Designing a minibinder against an Amylolactobacillus DUF1934 protein

The target is a DUF1934 domain-containing protein from Amylolactobacillus, and the sequence used may cover just one domain. The binding site lies mostly on its strands, with some loop residues alongside, and mixes hydrophobic, polar and charged side chains.

Target sequence: MQLVQVRVKTTITQGPETESFEFSERGQLEELDGKFILNYRESGTIPVRIETMGNKVELKRGVAPANYSKLHFAVGQRVSTEYVVDGQTMEIATQTKSIKRSQPDVQSEKIVIEYDLYTGVNLVGNYFFELIFTK

The starting design is a helical minibinder of 91 residues: ERERERDDSRLKFIIALLKYLDYYLLGSGSNPDARLYDAHQSISLLLVIVKNMSDEDREEVLRRFEKYADEEDDEELKKLIRRYLRRLERQ

Predicted complex (target, then binder):
Amino acid sequence: MQLVQVRVKTTITQGPETESFEFSERGQLEELDGKFILNYRESGTIPVRIETMGNKVELKRGVAPANYSKLHFAVGQRVSTEYVVDGQTMEIATQTKSIKRSQPDVQSEKIVIEYDLYTGVNLVGNYFFELIFTK
Amino acid sequence: ERERERDDSRLKFIIALLKYLDYYLLGSGSNPDARLYDAHQSISLLLVIVKNMSDEDREEVLRRFEKYADEEDDEELKKLIRRYLRRLERQ
């Protein structure tokens, strides 16, 4: 397990409206055979766990079982999951357009995930998730 | 009855979401960036799920968000809530 610096930027588009949110945190990285597990606290409070499995990514945010979401990203696939608030659940789904991994420099890795978020048939927004961690 | 059960579930989720925002954003000590993101996600979900709700339920949601905007001390979060509240009112 290794300490890393984590930078996250999420850009969300809904019709003509676009919003961006940035976080810079310390995190813990675990790597094994090209797979990584990254844990950090968003703004020092909300736990986030990001795990790769082959060409797929899972992102869990919050604290189970009462307040969390677990997103699954697989290119070209719609994956349903639950958004849970105070123990109440709502179905959400990701439709992943792309997952791109790169190395901006020798100490950093970058993952960009472009996806749409749905609840039922309704589009919540178009998401551009950018993660950089630096060893 | 299934439609009624679905409406009840959506209303329960909306109430839980509003309670979460009130409890966690106002009292949690979270820094402003996390609160802005959570507010945006909550409003985004509300914009989608209230489209077909009764006028009474929509009015309750709007009333709670207006209270939220009025009580919030952080100016950036207040602006965000009010901007999306106006979008919700136009629904």

Every structure and binding outcome here is computed, not measured. Each variant mutates the running best, which at first is the starting design, and is compared with it.

1. How does the A34V variant stack up against the running best on binding? Roughly level, by prediction. In binder helix 2, alanine only grazes the target's S43 and I46, while the larger valine rests against its F23, E42 and I46. The added contact brings no clear benefit, and A34 stays.

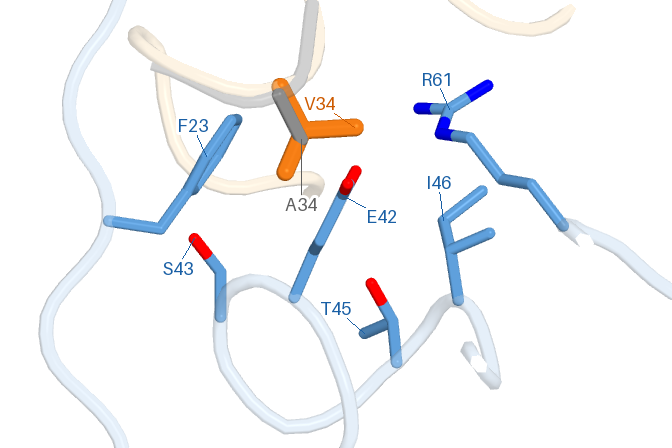
A34V near the target's F23, E42, S43 and I46, with the old side chain gray, the new one orange and target residues blue. Throughout, dashed lines are the polar contacts of just the one model drawn; a bond that most other predictions lack is treated as absent in the text.

2. What's the likely effect of L45M? Likely no real change in binding. This helix 2 leucine lies against the target's Y83, and flexible methionine also reaches its M90, I92, T119 and V124. Either hydrophobic side chain seems to suit this largely nonpolar patch, and L45 is kept.

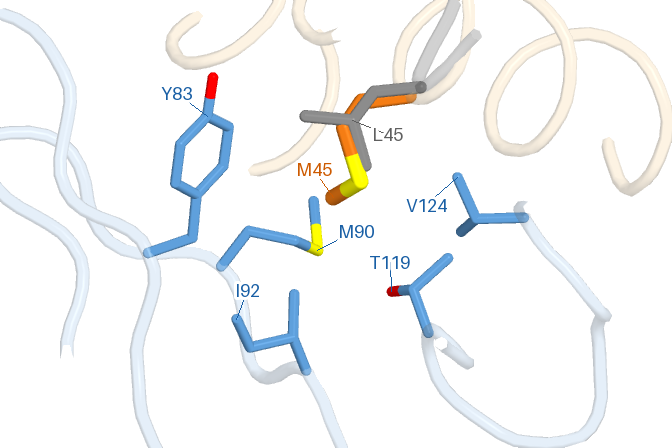
L45M beside the target's Y83, M90, I92, T119 and V124.

3. Good or bad for binding: Y37K? Good, in the prediction, and it becomes the running best. The helix 2 tyrosine lies against the target's F21, F23 and R61. Lysine keeps the F23 contact and hydrogen-bonds to the backbone of target E22. Binder D38 trades its salt bridge with target R61 for hydrogen bonds to that residue's backbone and to target T45. Binder R90 gains a salt bridge with target E17, while binder H40 leaves target I12. The benefit may come from this wider rearrangement as much as from lysine's own bond.

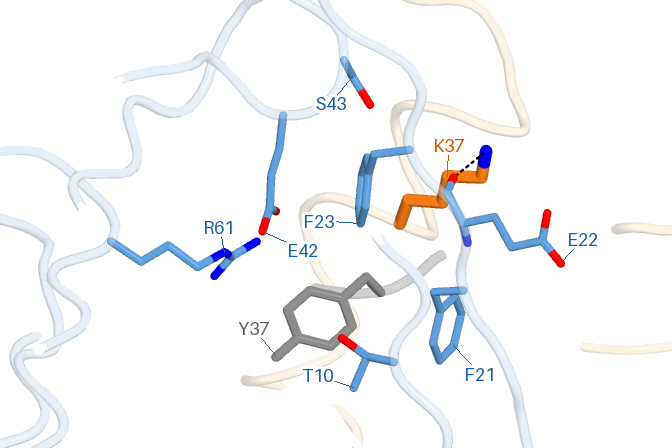
Y37K with the target's F21, E22, F23 and R61.

4. Where does the S42W variant stand relative to the running best? Far behind in predicted binding. The small helix 2 serine hydrogen-bonds to the target's Y83. With tryptophan, no reliable bound arrangement emerges, perhaps because the bulky ring does not fit where the hydroxyl sits. S42 stays.

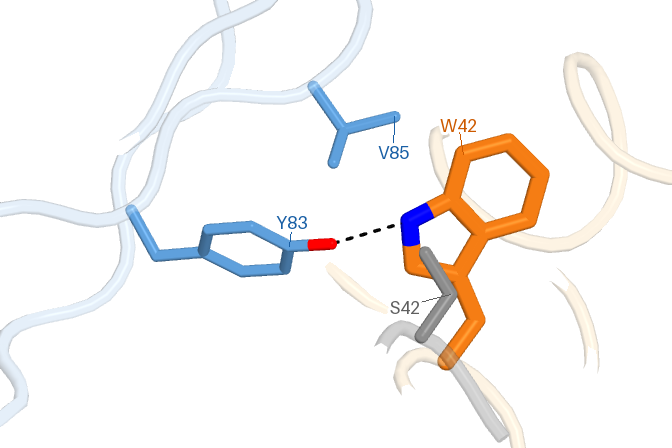
S42W near the target's Y83 and V85.

5. Does the F13I variant lose affinity for the target? No, predicted affinity is about preserved. Phenylalanine in helix 1 covers the target's Y83, V85, Q88, T89 and M90, whereas isoleucine meets only M90. Several other contacts shift, and binder L17 settles against target Y83 and V85, which may compensate. F13 is retained.

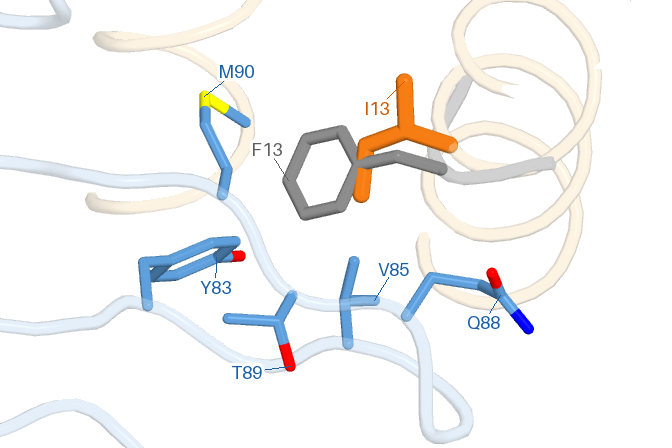
F13I with the target's Y83, V85, Q88, T89 and M90.

6. Does the H40F variant hold on to the target more tightly? Seemingly not; its predicted grip loosens sharply. The helix 2 histidine rests on the target's F21, but phenylalanine yields no dependable complex. Histidine's smaller size or polar nitrogens may matter, though that contact does not settle it. H40 stays.

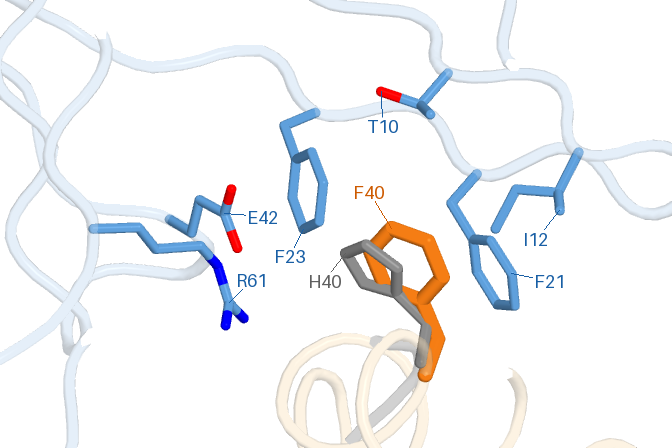
H40F among the target's I12, F21, F23 and R61.

7. How does the S44V variant compare with the running best? Ahead in predicted binding, so it takes over. Both residues hydrogen-bond to the target's Q14 through the backbone of helix 2, but valine adds hydrophobic contact with target I12, a plausible source of the gain. Elsewhere, binder D38 eases away from the like-charged target E42, and binder L45 loses touch with target T119.

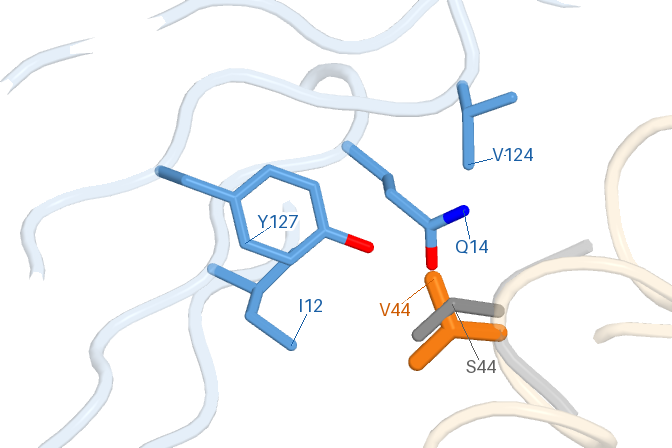
S44V near the target's I12, Q14, V124 and Y127.

8. What's the likely effect of R87W? Likely a large loss in binding. This helix 4 arginine hydrogen-bonds to the target's Q14, lies along its E17 and forms a salt bridge with its E19. Uncharged tryptophan gives no trustworthy placement, suggesting that this acidic patch favors a positive partner. R87 stays.

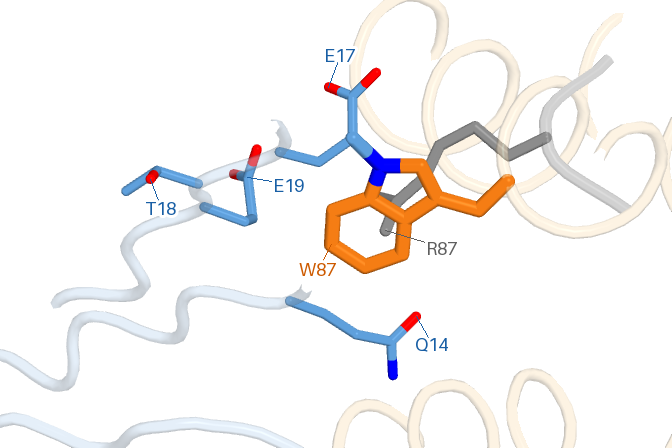
R87W beside the target's Q14, E17 and E19.

9. Good or bad for binding: R87H? Very bad, as modelled, and again the complex is uncertain. Histidine can make hydrogen bonds, but it is shorter than arginine and mostly neutral, so it probably cannot replace the salt bridge to the target's E19. The mutation is dropped.

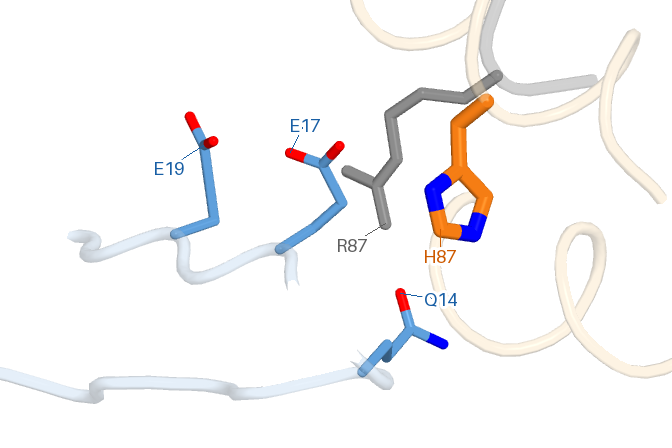
R87H beside the target's Q14, E17 and E19.

10. Where does the K19L variant stand against the running best? Behind it in predicted binding. The helix 1 lysine forms a salt bridge with D86 in a target loop, while leucine makes no lasting contact with the target. Losing the charge pair is the likely cost, and K19 stays.

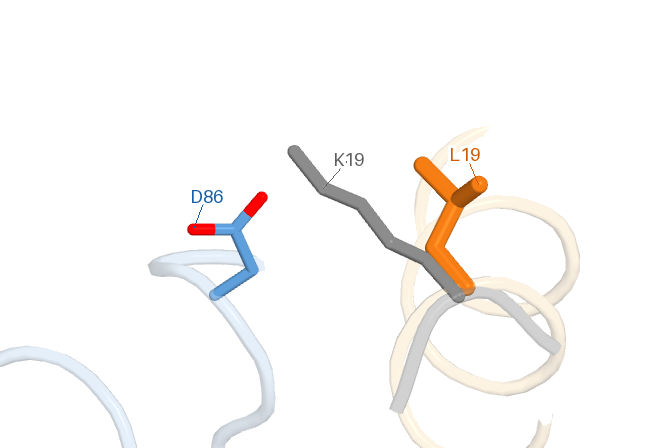
K19L near the target's D86.

11. Does the K12R variant lose affinity? No, computed affinity stays about the same. At this helix 1 position, lysine and arginine both lean on the target's Q88. Both are long and positively charged, so they seem interchangeable here. K12 is kept.

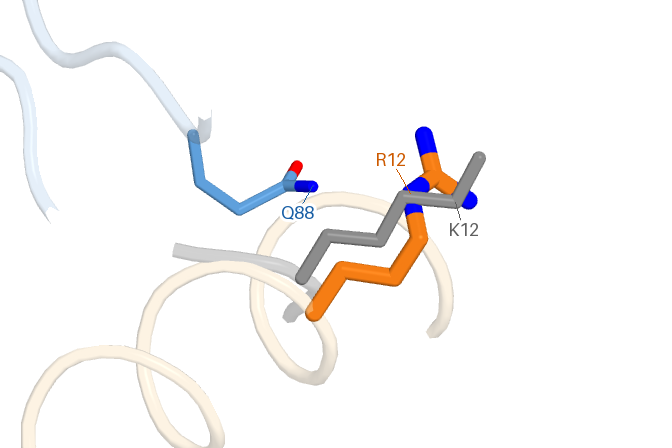
K12R next to the target's Q88.

12. Does the Y84F variant hold the target more tightly? Seemingly not; its modelled grip loosens. The helix 4 tyrosine both touches and hydrogen-bonds to the target's E19. Phenylalanine keeps the ring contact but lacks the hydroxyl, which points to the hydrogen bond as the useful feature. Y84 stays.

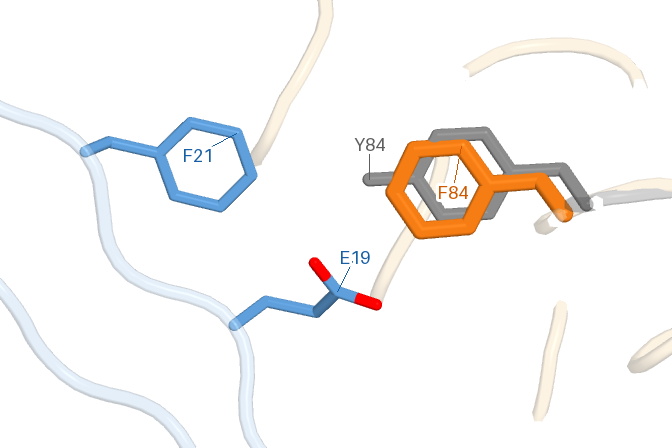
Y84F with the target's E19 and F21.

13. How does the L17Y variant stack up against the running best? Far behind in predicted binding. The helix 1 leucine only brushes the target's V85, yet tyrosine leaves the binder without a convincing docked position. So light a contact hardly explains the loss; perhaps the larger, more polar ring disturbs the binder's own packing. L17 stays.

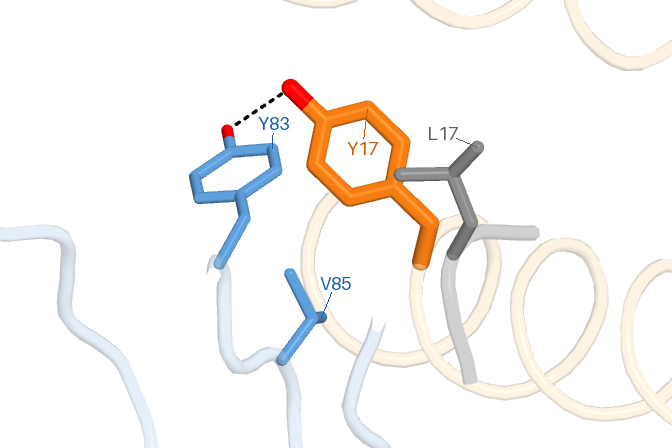
L17Y near the target's Y83 and V85.

14. What's the likely effect of L80Q? Likely a gain in binding, and it becomes the running best. Neither leucine nor glutamine at this helix 4 position touches the target consistently, so the contacts do not explain the improvement. An indirect effect on how the helix sits is possible.

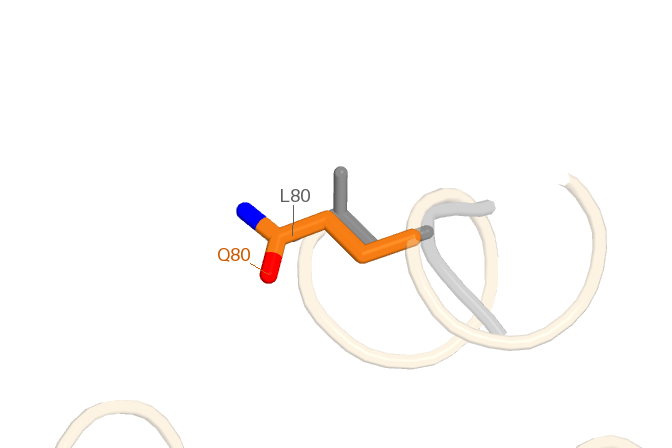
L80Q, with no target residue close enough to be drawn.

15. Good or bad for binding: R87W, now that Q80 is in place? Very bad, by prediction. This time tryptophan does have a modelled position, keeping arginine's hydrogen bond to target Q14 and contact with target E17. Binder L47 also meets target Q14, and binder Q80 hydrogen-bonds to target E19. The salt bridge to E19 is gone, however, and these additions apparently cannot replace it. R87 stays.

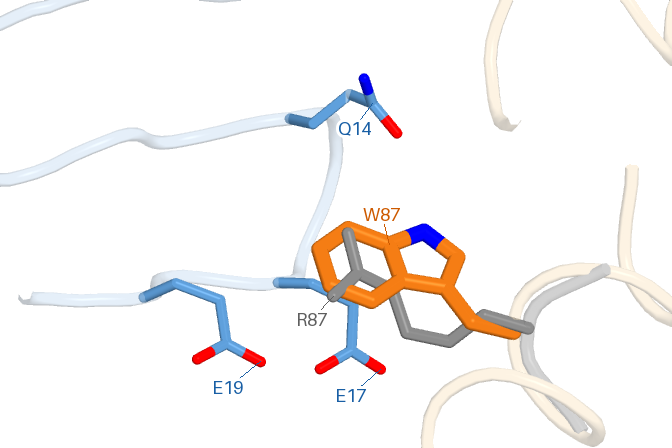
R87W in the design carrying Q80, with the target's Q14, E17 and E19.

16. Where does the L17R variant stand relative to the running best? Far behind in computed binding. Where leucine skims the target's V85, arginine lies against its Y83. Binder L45 gains contact with target V124, but binder F13 loses target Y83 and V85, and binder Q41 loses target R61. A long, charged side chain may unsettle this hydrophobic region, and it is not adopted.

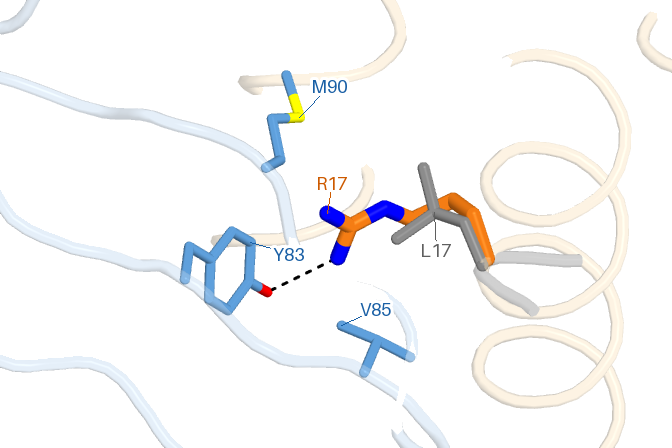
L17R with the target's Y83, V85 and M90.

17. Does the L17K variant lose affinity? Yes, predicted affinity falls steeply. Lysine touches the target's Y83 and V85 and hydrogen-bonds to Y83, more than leucine's faint contact with V85. Since tyrosine and arginine also fare badly, the position probably needs a compact nonpolar residue, possibly to support the binder's fold. L17 stays.

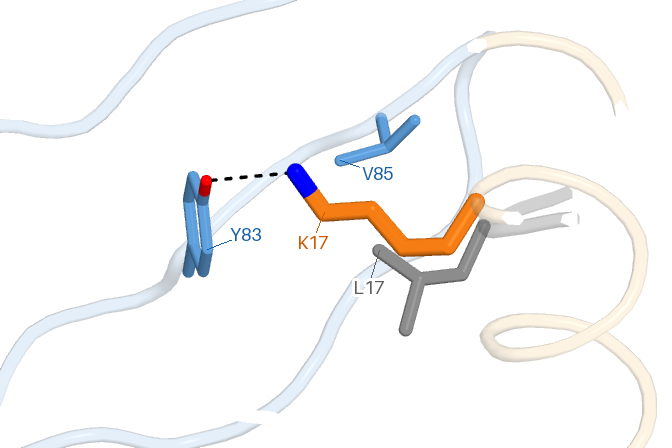
L17K beside the target's Y83 and V85.

The best design overall carries Y37K+S44V+L80Q. Its predicted binding is far better than that of the starting design, and its interface is modelled with confidence.

Final sequence: ERERERDDSRLKFIIALLKYLDYYLLGSGSNPDARLKDAHQSIVLLLVIVKNMSDEDREEVLRRFEKYADEEDDEELKKQIRRYLRRLERQ

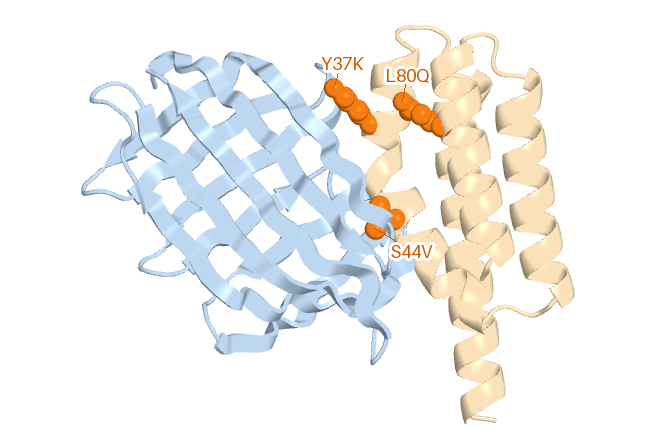
The final complex, with the target pale blue, the binder pale orange and the side chains that differ from the start as orange spheres.

What does this target want from a binder? The predictions favor positive charges and hydrogen-bond donors facing its acidic residues. Binder R87 and the hydroxyl of Y84 engage target E19, binder R90 pairs with target E17, and lysine is preferred to leucine at binder position 19, near target D86.

Along helix 2, they favor lysine at 37 to reach the backbone of target E22, histidine at 40 against target F21, small polar serine at 42 for target Y83, and valine at 44 against target I12. Hydrophobic side chains at binder positions 13 and 45 cover the patch around target Y83 and M90, with some freedom in their shape. Leucine at 17 and glutamine at 80 are favored despite little or no direct contact.

The predictions argue against bulky aromatic replacements at binder positions 40 and 42, larger polar or charged residues at 17, and removing the charge at 19 or 87 or the hydroxyl at 84. Extra contact alone does not reliably improve modelled binding.